# Interface Chemistry of a Nanobody Against a Trypsin/Subtilisin Inhibitor-like Protein from Chenopodioideae

The target was a trypsin/subtilisin inhibitor-like protein from Chenopodioideae, and the binder was a nanobody. The chosen site posed a mixed chemical problem. Acidic and basic side chains lay close to proline, leucine, isoleucine and several aromatic rings, and much of the surface was loop, where exposed backbone groups can also form hydrogen bonds. A binder therefore had to cover greasy patches without stranding charges or leaving polar groups unsatisfied. Structures and binding effects alike were computed here, not observed in an experiment.

Target sequence: MGFPPCTNPRKCQDSACCTQGKKCEWPELLGKHADVAKRIIERDDPQVTVLIQSKDSMNNFNYEFCCNRVIIFAYHGVVDIPYPQVG

Starting nanobody sequence: EVQLVESGGGLVQAGGSLRLFCAASGFTISDYEFAWLRQAPGKRREWVALIKTSGSTYYADSVKDRFTISRDNAKNTVSLQMNSLKPEDTAIYFCARIKIGGQYLWGQGTQVTVSS

Predicted starting complex, target first:
Amino acid sequence: MGFPPCTNPRKCQDSACCTQGKKCEWPELLGKHADVAKRIIERDDPQVTVLIQSKDSMNNFNYEFCCNRVIIFAYHGVVDIPYPQVG
Amino acid sequence: EVQLVESGGGLVQAGGSLRLFCAASGFTISDYEFAWLRQAPGKRREWVALIKTSGSTYYADSVKDRFTISRDNAKNTVSLQMNSLKPEDTAIYFCARIKIGGQYLWGQGTQVTVSS
């Protein structure tokens, strides 16, 4: 899977800053299969890169905040918290 | 010190109800989203419910229409009302503050045991 360089030119601290009022989060996708969720997000925002990150516990993750990315955290292939959002 | 403390767990018969509380200290809950999660013995953790700052709520299919998450910004607490309890709801329940990038704050949990 390709991964474009992280972009955050406005130094945003939240998803809404990145999209300037456009849809930036998908809490409604909690519980859906991750592959279905990925297709929905790609349709809703074709400019972001959507990544599926498998998780096995309530781990804290330290990712650089990126306005060009949505991470789907998947537990056994199903969208889990934190719900998908730009960042 | 920033903390979440869960309470309200206990032993309850199947079909009964229980209300869990999550008290926040060291920060104001109004700007944060919260989840309840649970972990049964020998099983992996699962998400139960989510409440957003807007008040919008989301639930796992296994608890939908039986559990209600709510927040009380004045009391700085988050709650989980659990109705029609089943033995499979037996677990340690955790309240979690959610942050972008997978950062959580959570408490030590409160035990719920549902007898048949």

## The starting interface

In the starting model, CDR2 of the binder faced one side of the site. L50 lay against target L30 and Y83, K52 formed a salt bridge with target E25 and a hydrogen bond to Y83, and Y58 covered target P27 and E28. From CDR1, binder E33 also bonded to Y83. CDR3 supplied I98, which contacted target I81 and P82, and Y104, which reached K55, M58 and I81. This design was the first template.

## CDR3 at position 100

The first substitution was I100R, in CDR3. I100R / the target: favorable, by prediction. In the template, I100 rested only on target Q85, a polar partner for a greasy side chain. R100 instead hydrogen-bonded to the backbone of target Y63 and lay along Y63 and F65. A plausible reason is that arginine could offer polar groups to the backbone while its long chain covered the aromatic residues. A backbone hydrogen bond from binder R45 to target Y75 was lost. I100R was carried forward into the template.

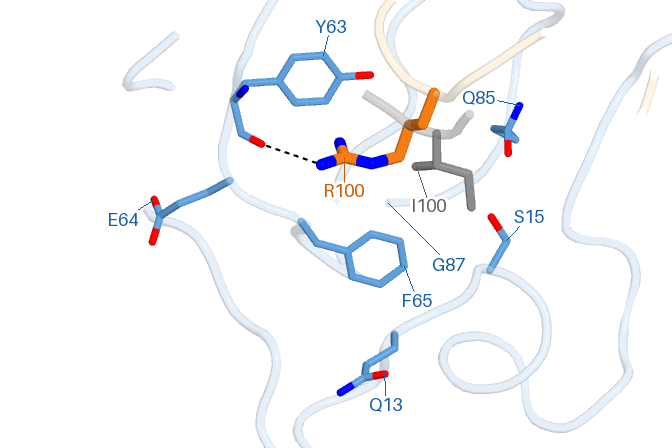
Close-up of I100R, with the old side chain in gray, the new one in orange and target residues Q13, S15, Y63, E64, F65, Q85 and G87 in blue. The close-ups each come from a single predicted structure, whose polar contacts are dashed; some don't hold up in repeat predictions, and the text doesn't count them.

## CDR2 around P27, L30 and Y83

The next variant carried L50F, in CDR2. Applied to this binder, L50F was predicted to be detrimental to binding the target. L50 had touched target L30 and Y83; F50 kept Y83 but exchanged L30 for I81. The larger aromatic ring probably fitted less well beside L30. R100 gained a hydrogen bond to the backbone of target G87, which evidently did not compensate in the prediction. The template was unchanged.

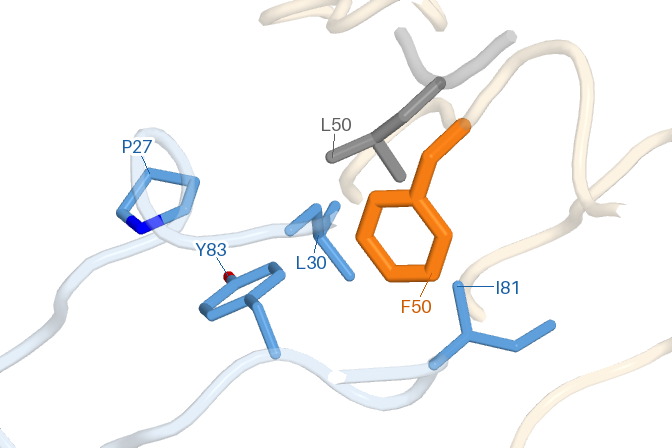
Close-up of L50F, showing target residues P27, L30, I81 and Y83.

L50I placed a different aliphatic side chain at the same position. In the model, L50I appeared detrimental to binding. I50 made the same exchange as phenylalanine, leaving target L30 for I81 while keeping Y83. Greasiness alone was therefore not enough, and the shape of leucine may have mattered. Elsewhere, K52 lost its hydrogen bond to target Y83, and Y58 lost its contact with E28. The template stood.

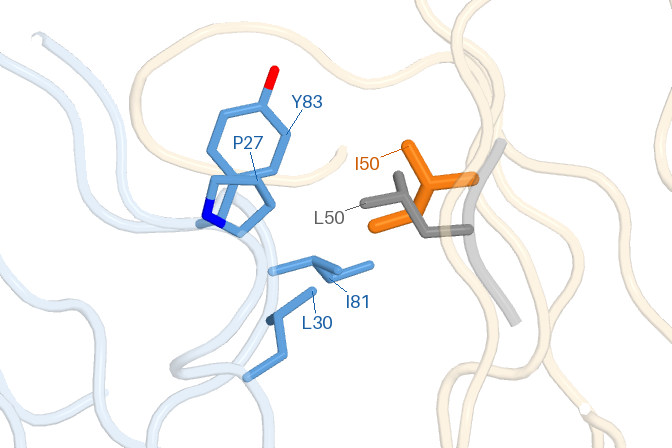
Close-up of L50I, showing target residues P27, L30, I81 and Y83.

Y58S shortened the CDR2 tyrosine to a small polar side chain. It was binding to the target that was assessed for the Y58S variant; the variant was predicted to bind less strongly than the template. Y58 had covered target P27 and E28, whereas S58 made only slight contact with P27. Lost surface coverage is the likely reason. K52 also lost its hydrogen bond to Y83, while R45 gained a salt bridge with target D80. The substitution was not kept.

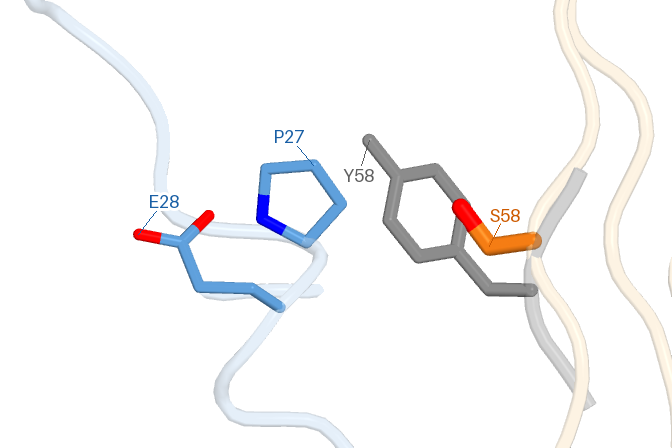
Close-up of Y58S, showing target residues P27 and E28.

Y58K put a positive charge at that position. Y58K / the target: strongly unfavorable, by prediction. K58 still met target E28, its opposite in charge, but no longer covered P27. The nearby acid apparently did not repay the loss of the aromatic ring. Binder L50 left target L30, W47 left I81, and K52 lost its bond to Y83; R45 gained a salt bridge with D80 but came close to K55, which has the same charge. The template was retained.

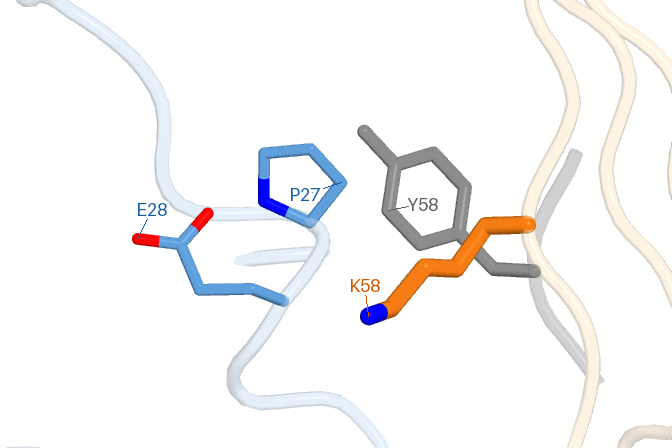
Close-up of Y58K, showing target residues P27 and E28.

K52P replaced the CDR2 lysine with proline. Applied to this binder, K52P was predicted to be detrimental to binding the target. K52 had formed a salt bridge with target E25, bonded to Y83 and rested on P27. P52 kept only a faint contact with P27. The simplest inference is that an uncharged side chain could not answer the acid. A new hydrogen bond from Q103 to target N62 did not offset this in the prediction, and K52 remained in the template.

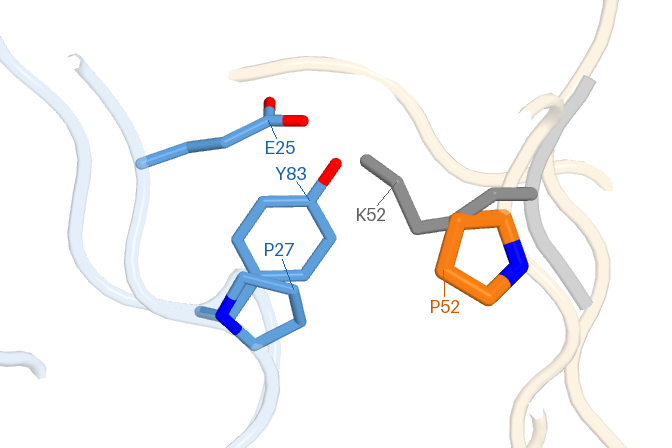
Close-up of K52P, showing target residues E25, P27 and Y83.

Y58M returned to position 58 with a flexible, nonpolar side chain. The model's verdict was that Y58M appeared detrimental to binding. M58 of the binder still touched both target P27 and E28, so the local contacts alone do not explain the result; what methionine lacked was an aromatic ring. Farther away, K52 lost its bond to target Y83 and L50 its contact with L30. The template did not change.

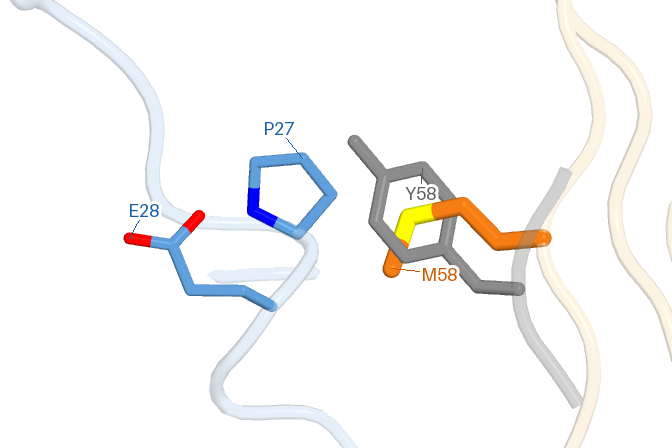
Close-up of Y58M, showing target residues P27 and E28.

Y58G removed the side chain altogether. It was again binding to the target that was assessed; the Y58G variant was predicted to bind less strongly than the template. G58 had no lasting contact with the target, leaving P27 and E28 uncovered by this position, the probable cause of the decline. K52 again lost its bond to Y83. R100 gained a hydrogen bond to the backbone of target G87, without predicted benefit overall. Y58 stayed.

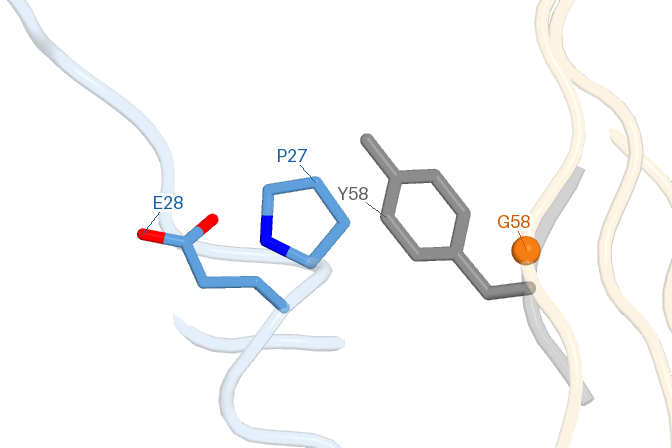
Close-up of Y58G, showing target residues P27 and E28.

Y58E introduced a negative charge. Y58E / the target: unfavorable, by prediction. E58 still reached target P27 and E28, but now set one acid beside another, and repulsion between them is a reasonable explanation. The hydrogen bond from K52 to target Y83 was lost as well, whereas Y104 gained contact with M58. The variant was set aside.

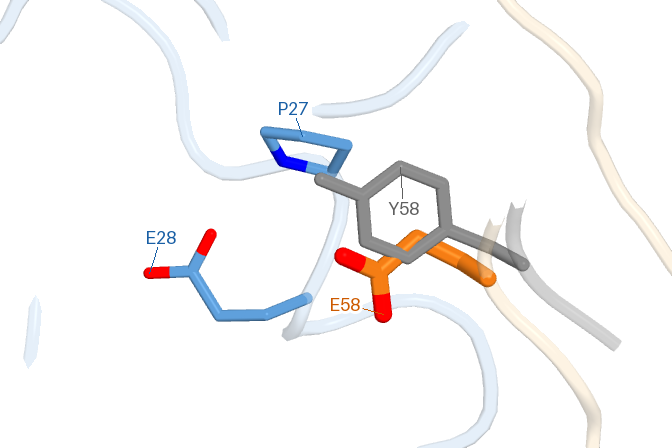
Close-up of Y58E, showing target residues P27 and E28.

Y58L tested a branched aliphatic side chain. Applied to this binder, Y58L was predicted to be detrimental to binding the target. L58 kept target P27 but lost E28, perhaps because it offered neither the reach nor the polar group of tyrosine. L50 also left L30, and K52 no longer bonded to Y83. New contacts from R45 to Y75 and D80, and from Y104 to P82, did not reverse the prediction. The template was kept.

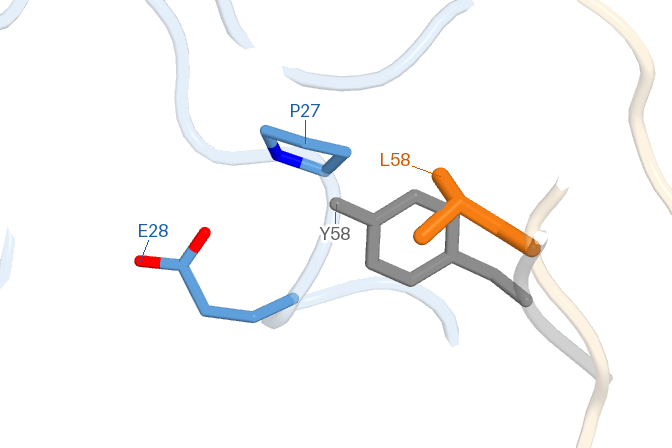
Close-up of Y58L, showing target residues P27 and E28.

## Between CDR3 and CDR2

G102L gave a CDR3 glycine a bulky aliphatic side chain. By prediction, G102L appeared inconsequential for binding. G102 had only grazed target N59, N60 and P82. In the variant, the backbone of L102 hydrogen-bonded to N60, but the new side chain found no steady partner, which may be why it added little. W47 lost target I81, while R45 gained Y75 and D80. The template was not altered.

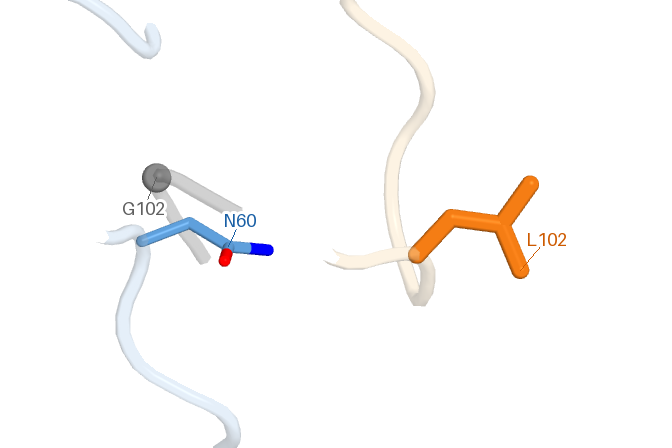
Close-up of G102L, with the old binder laid onto the new pose and target residue N60 shown.

R100M exchanged the arginine now present in CDR3 for an uncharged side chain of fair length. It was binding to the target that was assessed for the R100M variant; the variant was predicted to bind less strongly than the template. R100 had bonded to the backbone of target Y63 and rested on Y63 and F65. M100 touched F65 and Q85 but lost that hydrogen bond, as expected of a side chain with no charge and little polarity. R100 was retained.

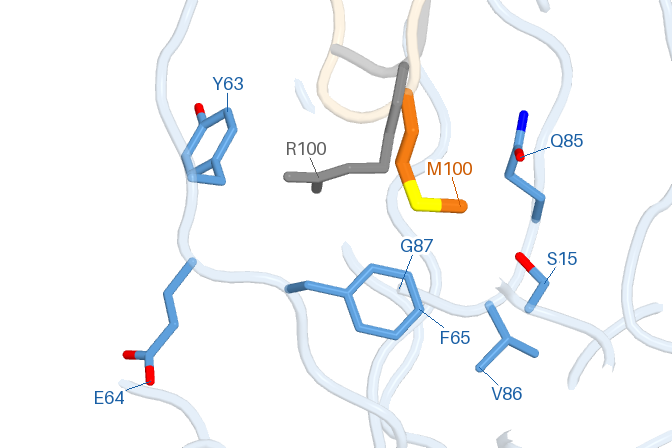
Close-up of R100M, showing target residues S15, Y63, E64, F65, Q85, V86 and G87.

Y58T brought a small, polar, branched side chain to CDR2. Y58T / the target: unfavorable, by prediction. T58 made only marginal contact with target P27 and none with E28. As with serine, its small size probably left too much of this patch exposed. The hydrogen bond from K52 to Y83 disappeared too. The template kept Y58.

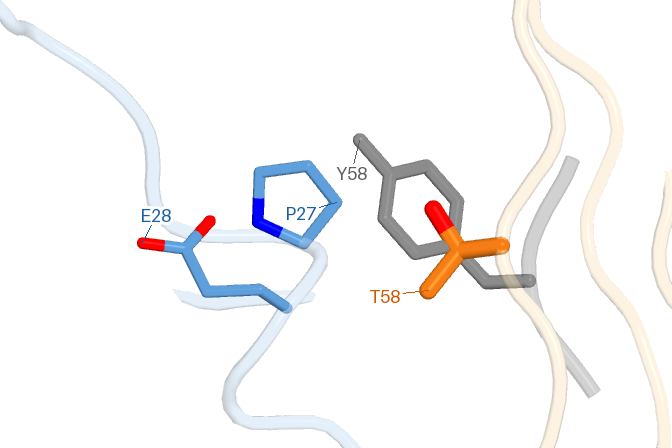
Close-up of Y58T, showing target residues P27 and E28.

## CDR3 near I81 and Y63

Y104N replaced a large aromatic residue in CDR3 with a small polar one. Applied to this binder, Y104N was predicted to be beneficial for binding the target. Y104 had bonded to target K55 and to the backbone of I81, and had rested on I81; N104 had only light contact with K55, N60 and I81. W106 gained I81 as W47 lost it, and R100 bonded to the backbone of G87. These changes do not clearly explain the improvement, since the contacts at position 104 itself became weaker. The template now carried I100R/Y104N.

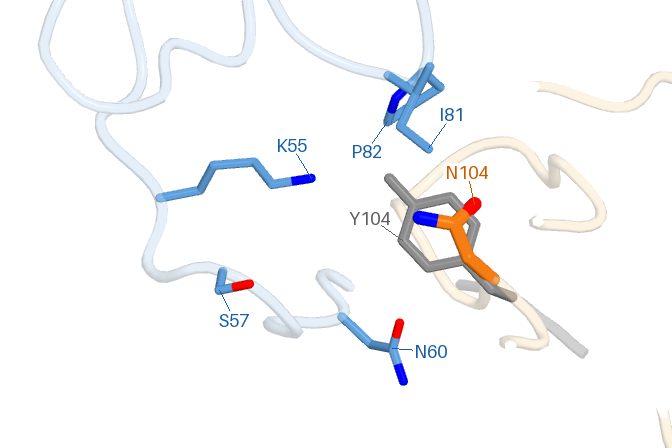
Close-up of Y104N, showing target residues K55, S57, N60, I81 and P82.

K99A removed a positive charge from CDR3. In the prediction, K99A appeared inconsequential for binding. Both K99 and A99 made no more than passing contact with target P82, so the lysine probably had little interaction to lose. The template remained I100R/Y104N.

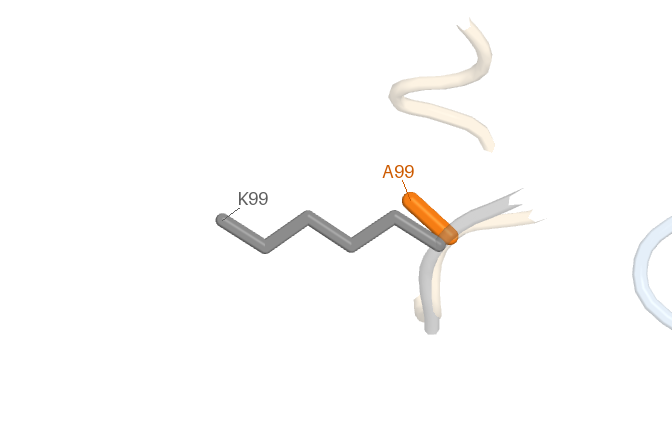
Close-up of K99A, with no target residue close enough to be drawn.

G101D added an acidic side chain next to R100. It was binding to the target that was assessed for the G101D variant; the variant was predicted to bind more strongly than the template. G101 had only skimmed target F61, Y63 and P82, whereas D101 settled against Y63. R100 now hydrogen-bonded to S15, Q85 and the backbone of V86, though it gave up the backbone of G87. The richer bonding of R100 may account for the gain. The template became I100R/G101D/Y104N.

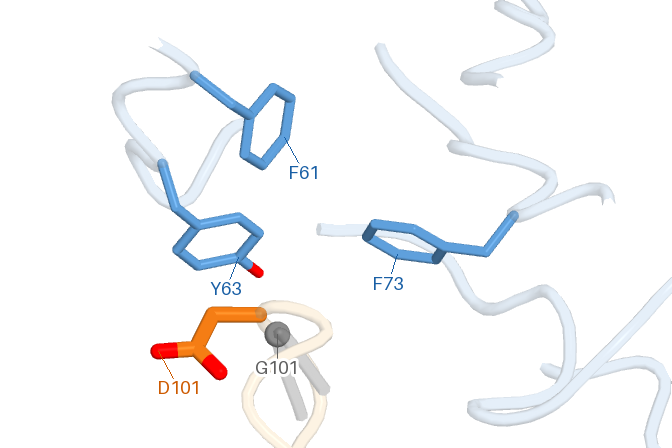
Close-up of G101D, showing target residues F61, Y63 and F73.

## CDR2 at positions 56 and 58

S56R set a long, positively charged side chain in CDR2. S56R / the target: no effect, by prediction. Neither S56 nor R56 had a lasting contact with the target, so the added charge apparently had nothing to engage. The template was left as it was.

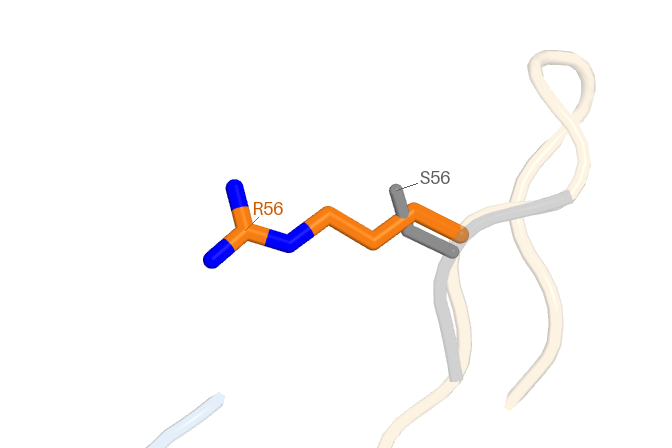
Close-up of S56R, with no target residue close enough to be drawn.

Y58L was then examined on the I100R/G101D/Y104N template. Applied to this binder, Y58L was predicted to be detrimental to binding the target. L58 again held target P27 but not E28, consistent with the need for a larger, partly polar side chain. L50 lost L30, and K52 exchanged its hydrogen bond to Y83 for simple contact. The earlier CDR3 substitutions had not made leucine acceptable here, and Y58 was kept.

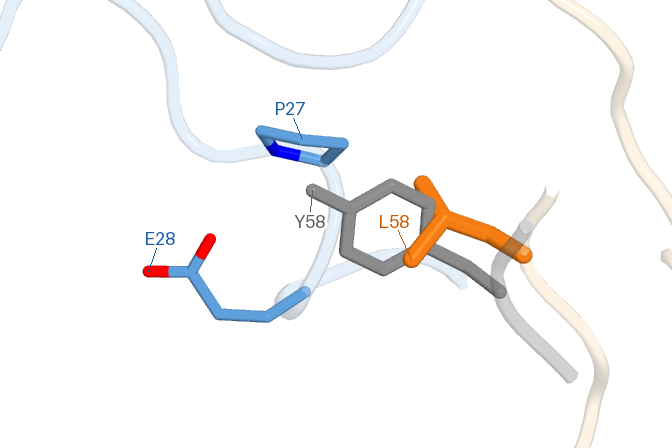
Close-up of Y58L on the later template, showing target residues P27 and E28.

## The resulting complex

The best design overall was I100R/G101D/Y104N, predicted to bind far more strongly than the starting nanobody, with a confidently modelled interface.

Final nanobody sequence: EVQLVESGGGLVQAGGSLRLFCAASGFTISDYEFAWLRQAPGKRREWVALIKTSGSTYYADSVKDRFTISRDNAKNTVSLQMNSLKPEDTAIYFCARIKRDGQNLWGQGTQVTVSS

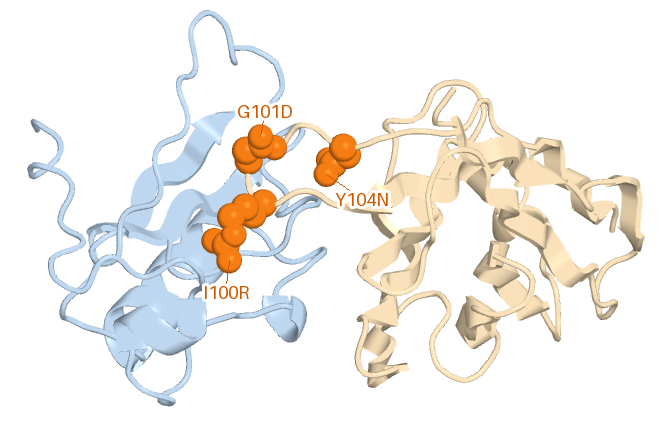
The whole final complex, with the target in pale blue, the binder in pale orange and the side chains that differ from the start as orange spheres.

## What this target wants from a binder

The predictions favored a CDR2 that covers P27, E28 and L30 of the target while answering the charge of E25. Tyrosine at binder position 58 was preferred to every replacement tried: small, aliphatic, acidic or basic. Each replacement also cost the hydrogen bond from K52 to target Y83, so the local and more distant effects cannot be separated. Leucine was favored at position 50 over both phenylalanine and isoleucine, and lysine at 52 over proline, the only alternative tested.

In CDR3, the predictions favored a long, positively charged side chain at position 100, where arginine could bond to the target and lie against its aromatic residues; isoleucine and methionine did less well. Aspartate at 101 was preferred to glycine, perhaps through its effect on R100. Asparagine at 104 was preferred to tyrosine, for reasons the contacts leave open. Single changes at 56, 99 and 102 mattered little.

The predictions therefore advise against shrinking or charging position 58, removing the positive charge at 52, or filling position 100 with a purely greasy side chain. They also caution against counting contacts alone: a salt bridge from R45 to target D80 accompanied several weaker variants, while Y104N improved the prediction despite losing contacts of its own.